Q: What is the target, and where does the binder sit?

A: It is a tryptophan 7-halogenase from Candidatus Poseidoniales, possibly just one domain. The site combines strands, loops and a short stretch of helix, with aromatic and aliphatic side chains among polar ones. All structures and binding outcomes here are computed, not measured.

Q: The target sequence is: MRIAIIGGNLNALLLSHMLLDNDDFEICIFEERAEIGFPIIGSGLLINHDQWFKLINSWIPNMTIKSNIFNDTGMVFHRGWLEKDLSHSFISRGGKIKVRTIVDILSHTSLSLQGAGGREISWEGDMVIDCSTSIVSSLIGILSTTQPSSGWQRSDHLWESWHSSDSSNLPENVVEMISSMSDNFENNTIDHAFKQSNKLCNSILKGNDKE

The starting minibinder, 66 residues long, is: DLEKLFELVEKALEKARETGSVEDLIQLYIFKASLESIFEDDGVPPSEREEIRKAIEEIEEELEEQ

The two are predicted to dock like this:
Amino acid sequence: MRIAIIGGNLNALLLSHMLLDNDDFEICIFEERAEIGFPIIGSGLLINHDQWFKLINSWIPNMTIKSNIFNDTGMVFHRGWLEKDLSHSFISRGGKIKVRTIVDILSHTSLSLQGAGGREISWEGDMVIDCSTSIVSSLIGILSTTQPSSGWQRSDHLWESWHSSDSSNLPENVVEMISSMSDNFENNTIDHAFKQSNKLCNSILKGNDKE
Amino acid sequence: DLEKLFELVEKALEKARETGSVEDLIQLYIFKASLESIFEDDGVPPSEREEIRKAIEEIEEELEEQ
Repeated sequence: MRIAIIGGNLNALLLSHMLLDNDDFEICIFEERAEIGFPIIGSGLLINHDQWFKLINSWIPNMTIKSNIFNDTGMVFHRGWLEKDLSHSFISRGGKIKVRTIVDILSHTSLSLQGAGGREISWEGDMVIDCSTSIVSSLIGILSTTQPSSGWQRSDHLWESWHSSDSSNLPENVVEMISSMSDNFENNTIDHAFKQSNKLCNSILKGNDKE
Repeated sequence: DLEKLFELVEKALEKARETGSVEDLIQLYIFKASLESIFEDDGVPPSEREEIRKAIEEIEEELEEQ
């Protein structure tokens, strides 16, 4: 079964690994950015690690990224490197990723693709899954060297905090800004990505199963 | 440990009501997610489970009003 996934984000990578755990799907991810994981979009926060961290470990057995403990039950990741490590494992499992590719959906089984050279190519298969997201301007994530009033620390000692875009109380010593995918912070969490991907995976497997 | 968590939730609710800031609303969401995880634990007594449910609802109401 040939599957195209639009968007090379955490949801797409988690979904792909979940699907590959269940069957021999042929999966290709199409991403507009030049590389997976960068620039960073969304939070590195995993509030409740109990269920989801075991899956991460199963997919990245020699994980090079480090996580920091959050409130005894959670973890703080470098989100960009988590996505990149997942992408490397996905490729090693036979997956394909096409970066710098603009996608137009033609049907539930076909796409129009435009790569960096500007040439349009068609893709046809069995299923198209749209995992693409928009960046919103209402929220921003901040990485800083100093501790913010409200935030969490990565293992590389940078502090992640999230703010309204018009906030006058941004932390000092900003290193990087992180784009938001939602007006609601909840939807930027790693927990949310897992919940959404697991739900979608179960829906796909149920529809594909011959009972 | 639950009693301490409820005290922290109450303080976070008071602060969010006073400020309405995104930072304080995010703290409420983090507490909500932690409470939901505890609520799913089979070892939680029924009386504590009801207290957790009420705290989650109070947080949800505050997040919706903001």

How do they meet?

A: Through the binder's second helix. Its Ile26 lies against target Trp152, Trp162 and Phe185, and its Ile30 against Leu45, Ile47, Phe70 and Trp152. Binder Val22 and Glu23 sit by target His163, Tyr29 by Glu186, and Ala33 and Ser37 by Asn48.

Q: Each trial mutates the binder and is compared with the best design so far, the reference. What do Val22Ala, Glu23Asp and Ile30Met do?

A: The variant is predicted to bind far worse, and cannot be placed reliably. Alanine offers less surface to target Leu139, His163 and Ser164, aspartate may fall short of His163, and methionine replaces a branched side chain with a flexible one. Any of these could be responsible.

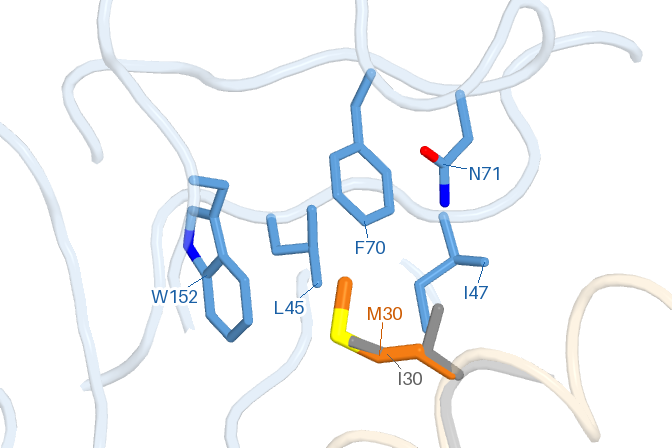
Ile30Met laid onto the reference pose near target Leu45, Ile47, Phe70 and Trp152, with the old side chain gray, the new one orange and target residues blue. Here and below, any dashes link polar atoms that lie close in one sampled model; the discussion ignores those that don't recur across predictions.

Q: What about Glu23Asp with Lys32Tyr and Ala33Leu?

A: Predicted binding is far worse, with no dependable pose. Lys32 only grazes target Glu186, but Ala33 sits against Ile47 with its backbone hydrogen-bonded to Asn48, so leucine might crowd that spot. The shortened residue 23 is another suspect.

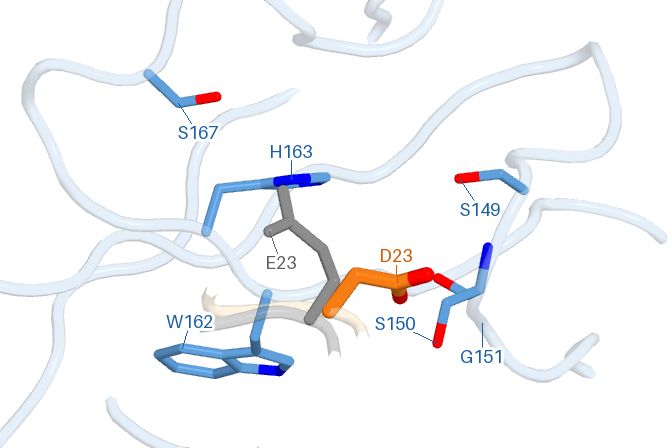
Glu23Asp overlaid on the reference pose near target Ser150, His163 and Ser167.

Q: And Glu23Met, Ile26Leu and Lys32Asn?

A: These are expected to bind far worse, and the placement is uncertain. Methionine cannot replace the glutamate's hydrogen bond to target His163, while leucine presents a different shape to the aromatic rings around Ile26. Their effects cannot be separated from that of Lys32Asn.

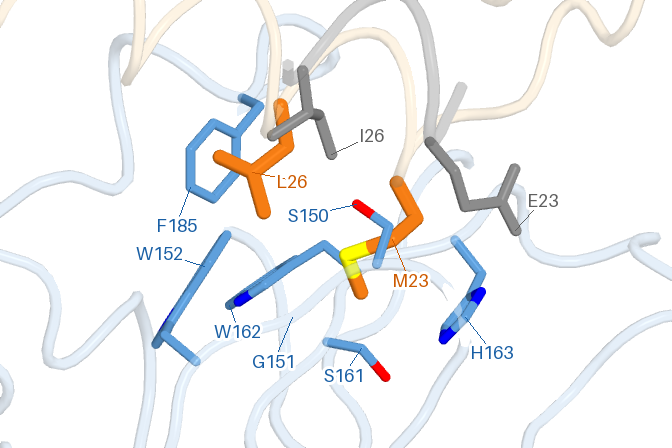
Ile26Leu and Glu23Met overlaid on the reference pose near target Trp152, Trp162, His163 and Phe185.

Q: How does Ile30Leu fare alone?

A: It is predicted to bind worse. Leucine keeps target Ile47, Phe70 and Trp152 but loses Leu45, and binder Ser37 no longer touches Asn48. The two side chains are isomers, so shape appears to matter here as well as hydrophobicity.

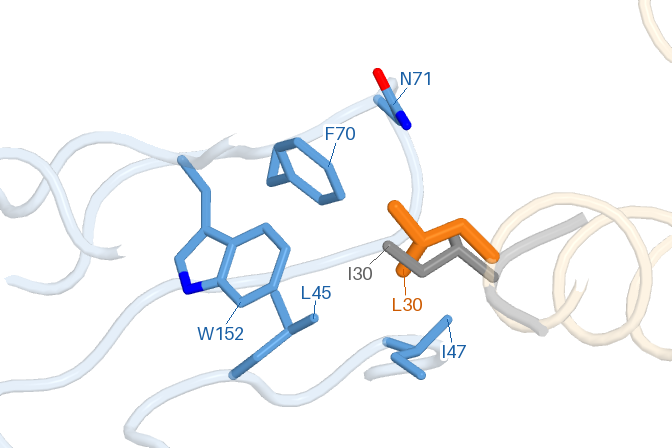
Ile30Leu among target Leu45, Ile47, Phe70 and Trp152.

Q: What happens with Ser37Tyr?

A: Predicted binding stays about the same. Tyrosine retains the serine's contact with target Asn48 and extends to Asp50, forming a hydrogen bond. The added contact brings no clear gain, so the starting design remains the reference.

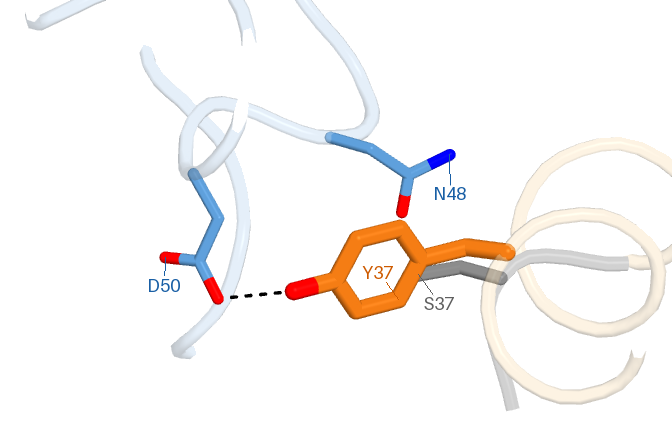
Ser37Tyr beside target Asn48 and Asp50.

Q: What of Tyr29Arg, Ile30Pro and Ser34Met?

A: The prediction is far worse binding, without a trustworthy pose. Proline removes the isoleucine's nonpolar bulk and tends to break helices, making it a plausible cause. However, the ring against target Glu186 also goes, as does the small serine skimming Ile47 and Asn48.

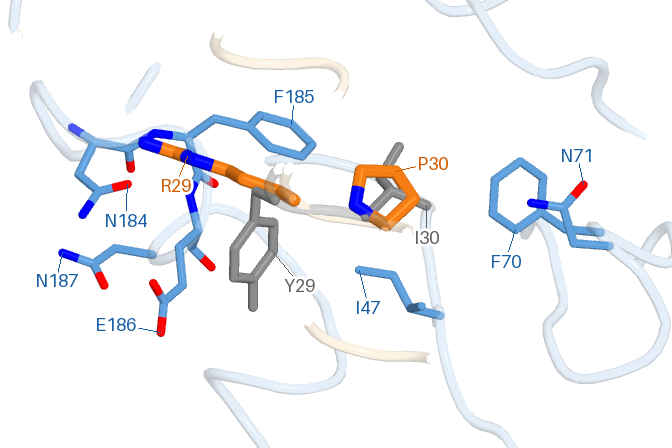
Tyr29Arg and Ile30Pro overlaid on the reference pose near target Ile47, Phe70, Phe185 and Glu186.

Q: Does Glu51Arg change anything?

A: It is predicted to bind about as well as the reference. This position is on the binder's third helix, and neither charge makes lasting contact with the target.

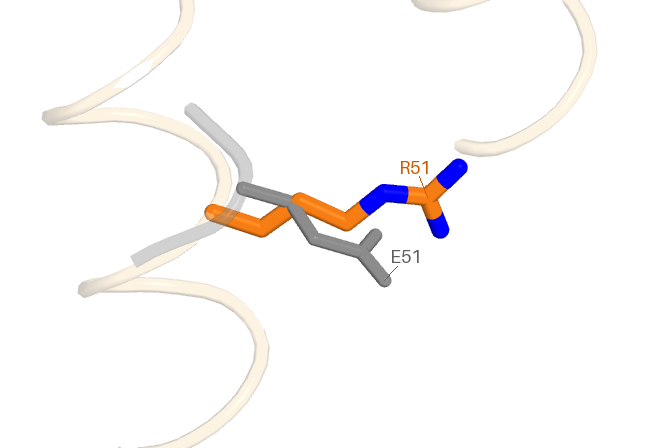
Glu51Arg, with no target residue near enough to draw.

Q: How about Val22Ile, Ile26Val and Tyr29Asp?

A: Together they are predicted to bind far worse, leaving the pose in doubt. Isoleucine adds bulk by target His163, valine offers less to Trp152, Trp162 and Phe185, and aspartate brings a negative charge toward Glu186. Poorer filling and repulsion are both possible, but neither is isolated.

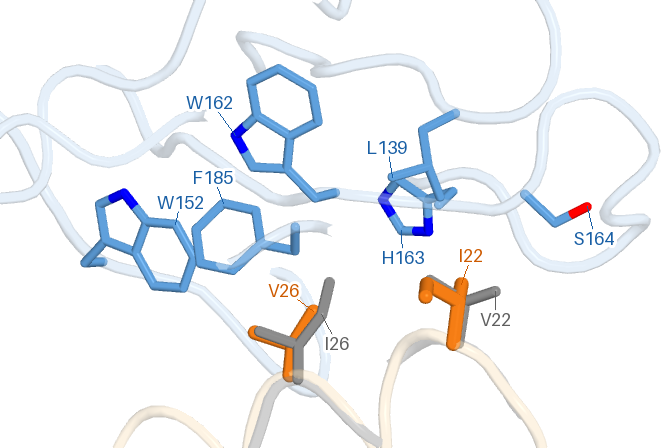
Val22Ile and Ile26Val near target Leu139, Trp152, Trp162, His163 and Phe185.

Q: And Ile26Phe, Ala33Gly and Ser34Ala?

A: Far worse binding is predicted, and no convincing arrangement emerges. Phenylalanine may be too large for the space Ile26 occupies. Glycine removes the methyl against target Ile47 and can loosen a helix, while Ser34 has little contact to lose.

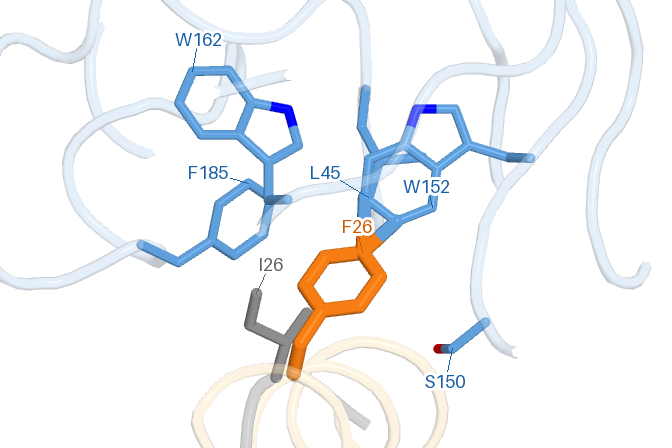
Ile26Phe near target Trp152, Trp162 and Phe185.

Q: What comes of Val22Tyr, Ile30Val and Ala33Phe?

A: This combination is predicted to bind worse. The pose shifts, though residues 22 and 30 keep their partners. Phe33 touches target Ile47 and Asp191, but the backbone hydrogen bond to Asn48 disappears. Binder Asp1 gains a backbone hydrogen bond to target Asp72, and binder Asp24 and Gln27 engage Ser150, evidently without compensating. The larger side chains may be displacing the helix.

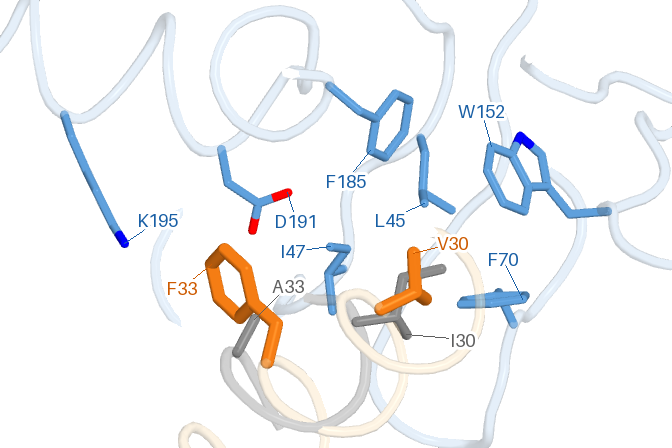
Ile30Val and Ala33Phe near target Leu45, Ile47, Phe70, Trp152 and Asp191.

Q: What does Tyr29Phe do?

A: It leaves predicted binding essentially unchanged and is not kept. Without the hydroxyl, the ring still meets target Glu186 and adds Ile47 and Phe185. Binder Glu23 and Gln27 gain hydrogen bonds to Ser167 and Ser150, respectively, but Val22 loses His163, Ile26 loses Trp152 and Ile30 loses Ile47. The changes seem to cancel.

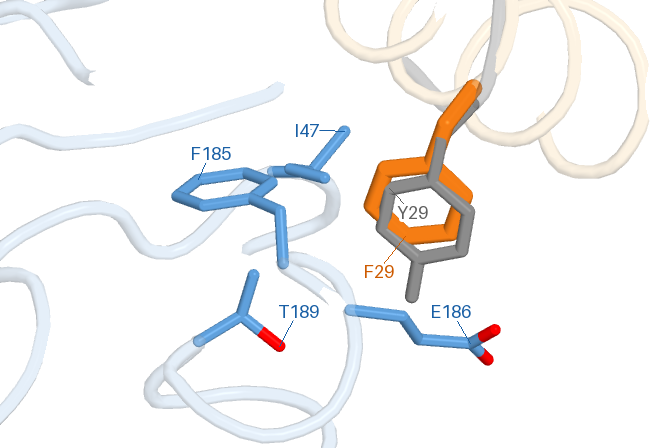
Tyr29Phe beside target Ile47, Phe185 and Glu186.

Q: And Glu23Lys?

A: The model has it binding worse. Lysine still touches target Ser150 but loses the hydrogen bond to His163. This spot may prefer a side chain that accepts hydrogen bonds, which lysine's cannot, or may disfavor positive charge.

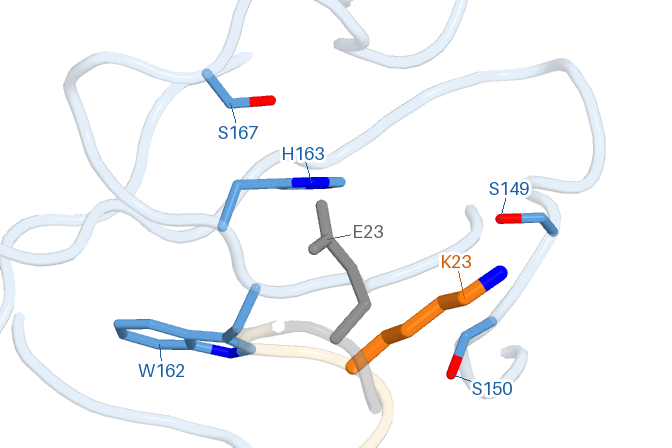
Glu23Lys near target Ser150, His163 and Ser167.

Q: What about Gln27Met, Ser34Lys and Ser37Tyr?

A: This variant is predicted to bind better and becomes the reference. Met27 touches target Ser150, where glutamine had no steady partner. Lys34 reaches much farther than serine, lying along Ile47 and hydrogen-bonding to Thr73, and Tyr37 meets Asn48, Asp50 and Gln51. Binder Glu23 gains a hydrogen bond to Ser167, although Val22 loses Leu139 and His163, and Ile30 loses Phe70. Since Ser37Tyr alone is neutral, the gain probably needs at least one of the other mutations.

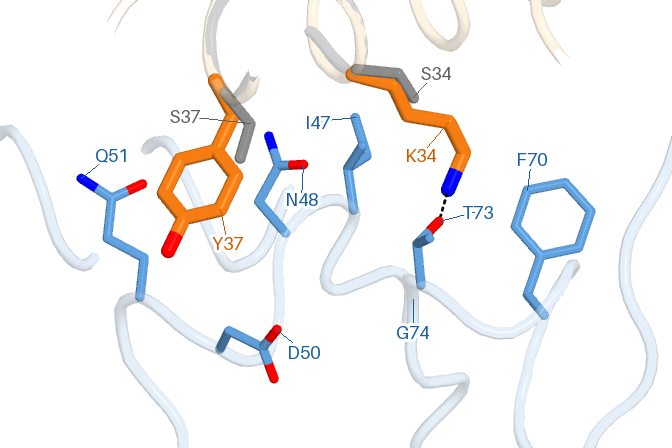
Ser34Lys and Ser37Tyr near target Ile47, Asn48, Asp50, Gln51 and Thr73.

Q: On that reference, how do Asp24Ser, Ile26Thr and Tyr29Phe fare?

A: They are predicted to bind far worse. Residue 24 loses its faint contact with target Ser150, Thr26 loses Trp162, and Phe29 lacks the contact Tyr29 makes with Ile47 in this reference. Binder Glu23 loses its bond to Ser167, while Val22 and Ile30 recover their former partners. Tyr29Phe is neutral in the starting design, so a small polar threonine among aromatic rings is the likelier culprit, though unproven.

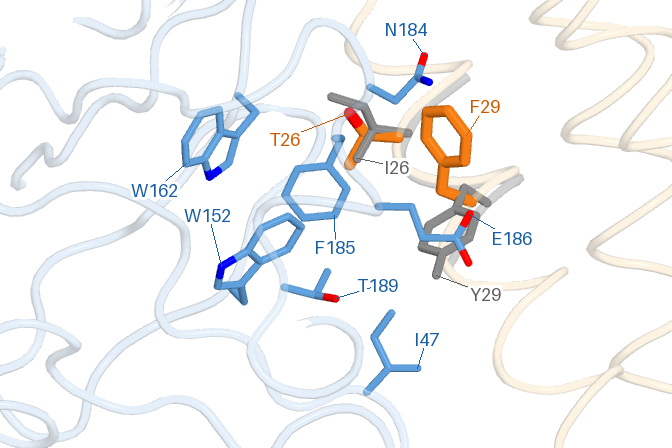
Tyr29Phe and Ile26Thr near target Ile47, Trp152, Trp162, Phe185 and Glu186.

Q: What does Glu23Gln do?

A: Better binding is predicted, and it joins the reference. Glutamate hydrogen-bonds to target His163 and Ser167, whereas glutamine lies against Ser150, Trp152 and Ser161 and hydrogen-bonds to the Trp162 backbone. A neutral amide can both donate and accept, which may suit this more enclosed position. Binder Lys15 gains a hydrogen bond to the Ser149 backbone and Val22 regains His163, while Met27 leaves Ser150.

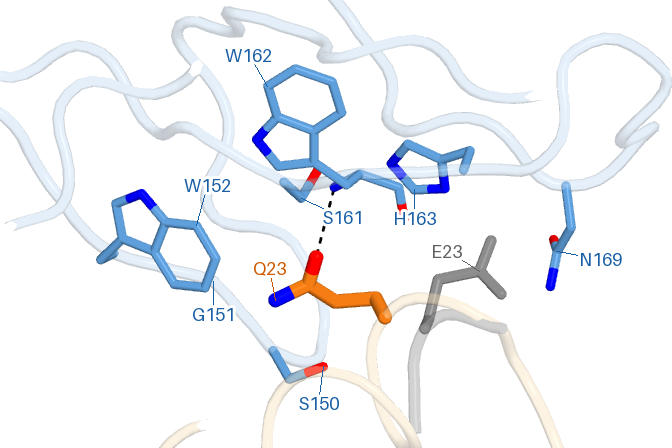
Glu23Gln near target Ser150, Trp152, Ser161 and Trp162.

Q: And Glu14Ala?

A: There is no appreciable change in predicted binding, so it is not kept. Neither side chain at this position in the binder's first helix holds a contact with the target.

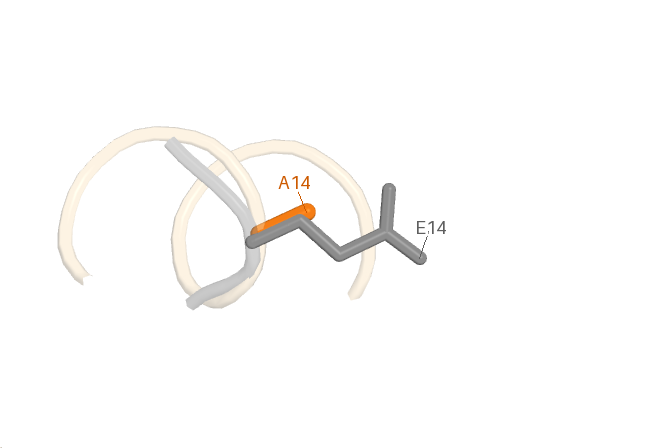
Glu14Ala, with no target residue close enough to show.

Q: Which design is best overall?

A: The one carrying Glu23Gln, Gln27Met, Ser34Lys and Ser37Tyr. It is predicted to bind better than the start, with a confidently modelled interface.

Its sequence is: DLEKLFELVEKALEKARETGSVQDLIMLYIFKAKLEYIFEDDGVPPSEREEIRKAIEEIEEELEEQ

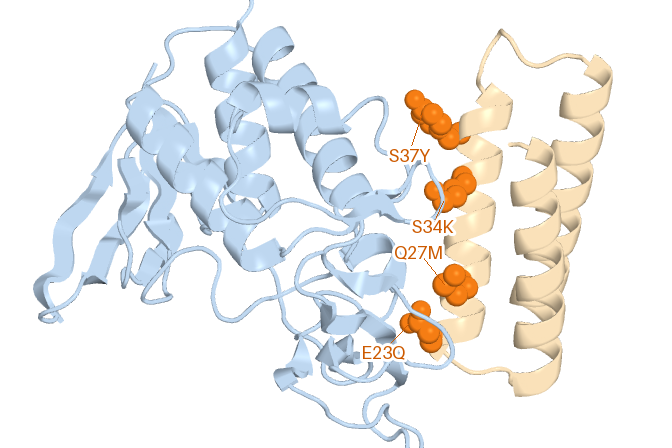
The whole final complex, with the target pale blue, the binder pale orange and side chains that differ from the start as orange spheres.

Q: What does this target want from a binder?

A: The predictions favor a helix with a closely fitted nonpolar center: Ile26 against target Trp152, Trp162 and Phe185, and Ile30 against Leu45, Ile47 and Trp152. Every variant replacing either is predicted to bind worse, though only Ile30Leu is isolated. Nearby, they favor keeping Val22 by His163 and Ser164, a small Ala33 whose backbone meets Asn48, and an aromatic ring at 29 by Glu186.

At position 23, glutamine is preferred, bonding to the target's Trp162 backbone. Met27, Lys34 and Tyr37 are favored as a group. In the final model, Met27 rests on Trp152, Lys34 hydrogen-bonds to Thr73 and the Ile47 backbone, and Tyr37 lies against Asn48 and Asp50.

The predictions argue against lysine at 23 and leucine at 30 and, less directly, against proline in the helix, a polar residue at 26 and bulk at 33. The mutations at 14 and 51, away from the interface, offer no predicted gain.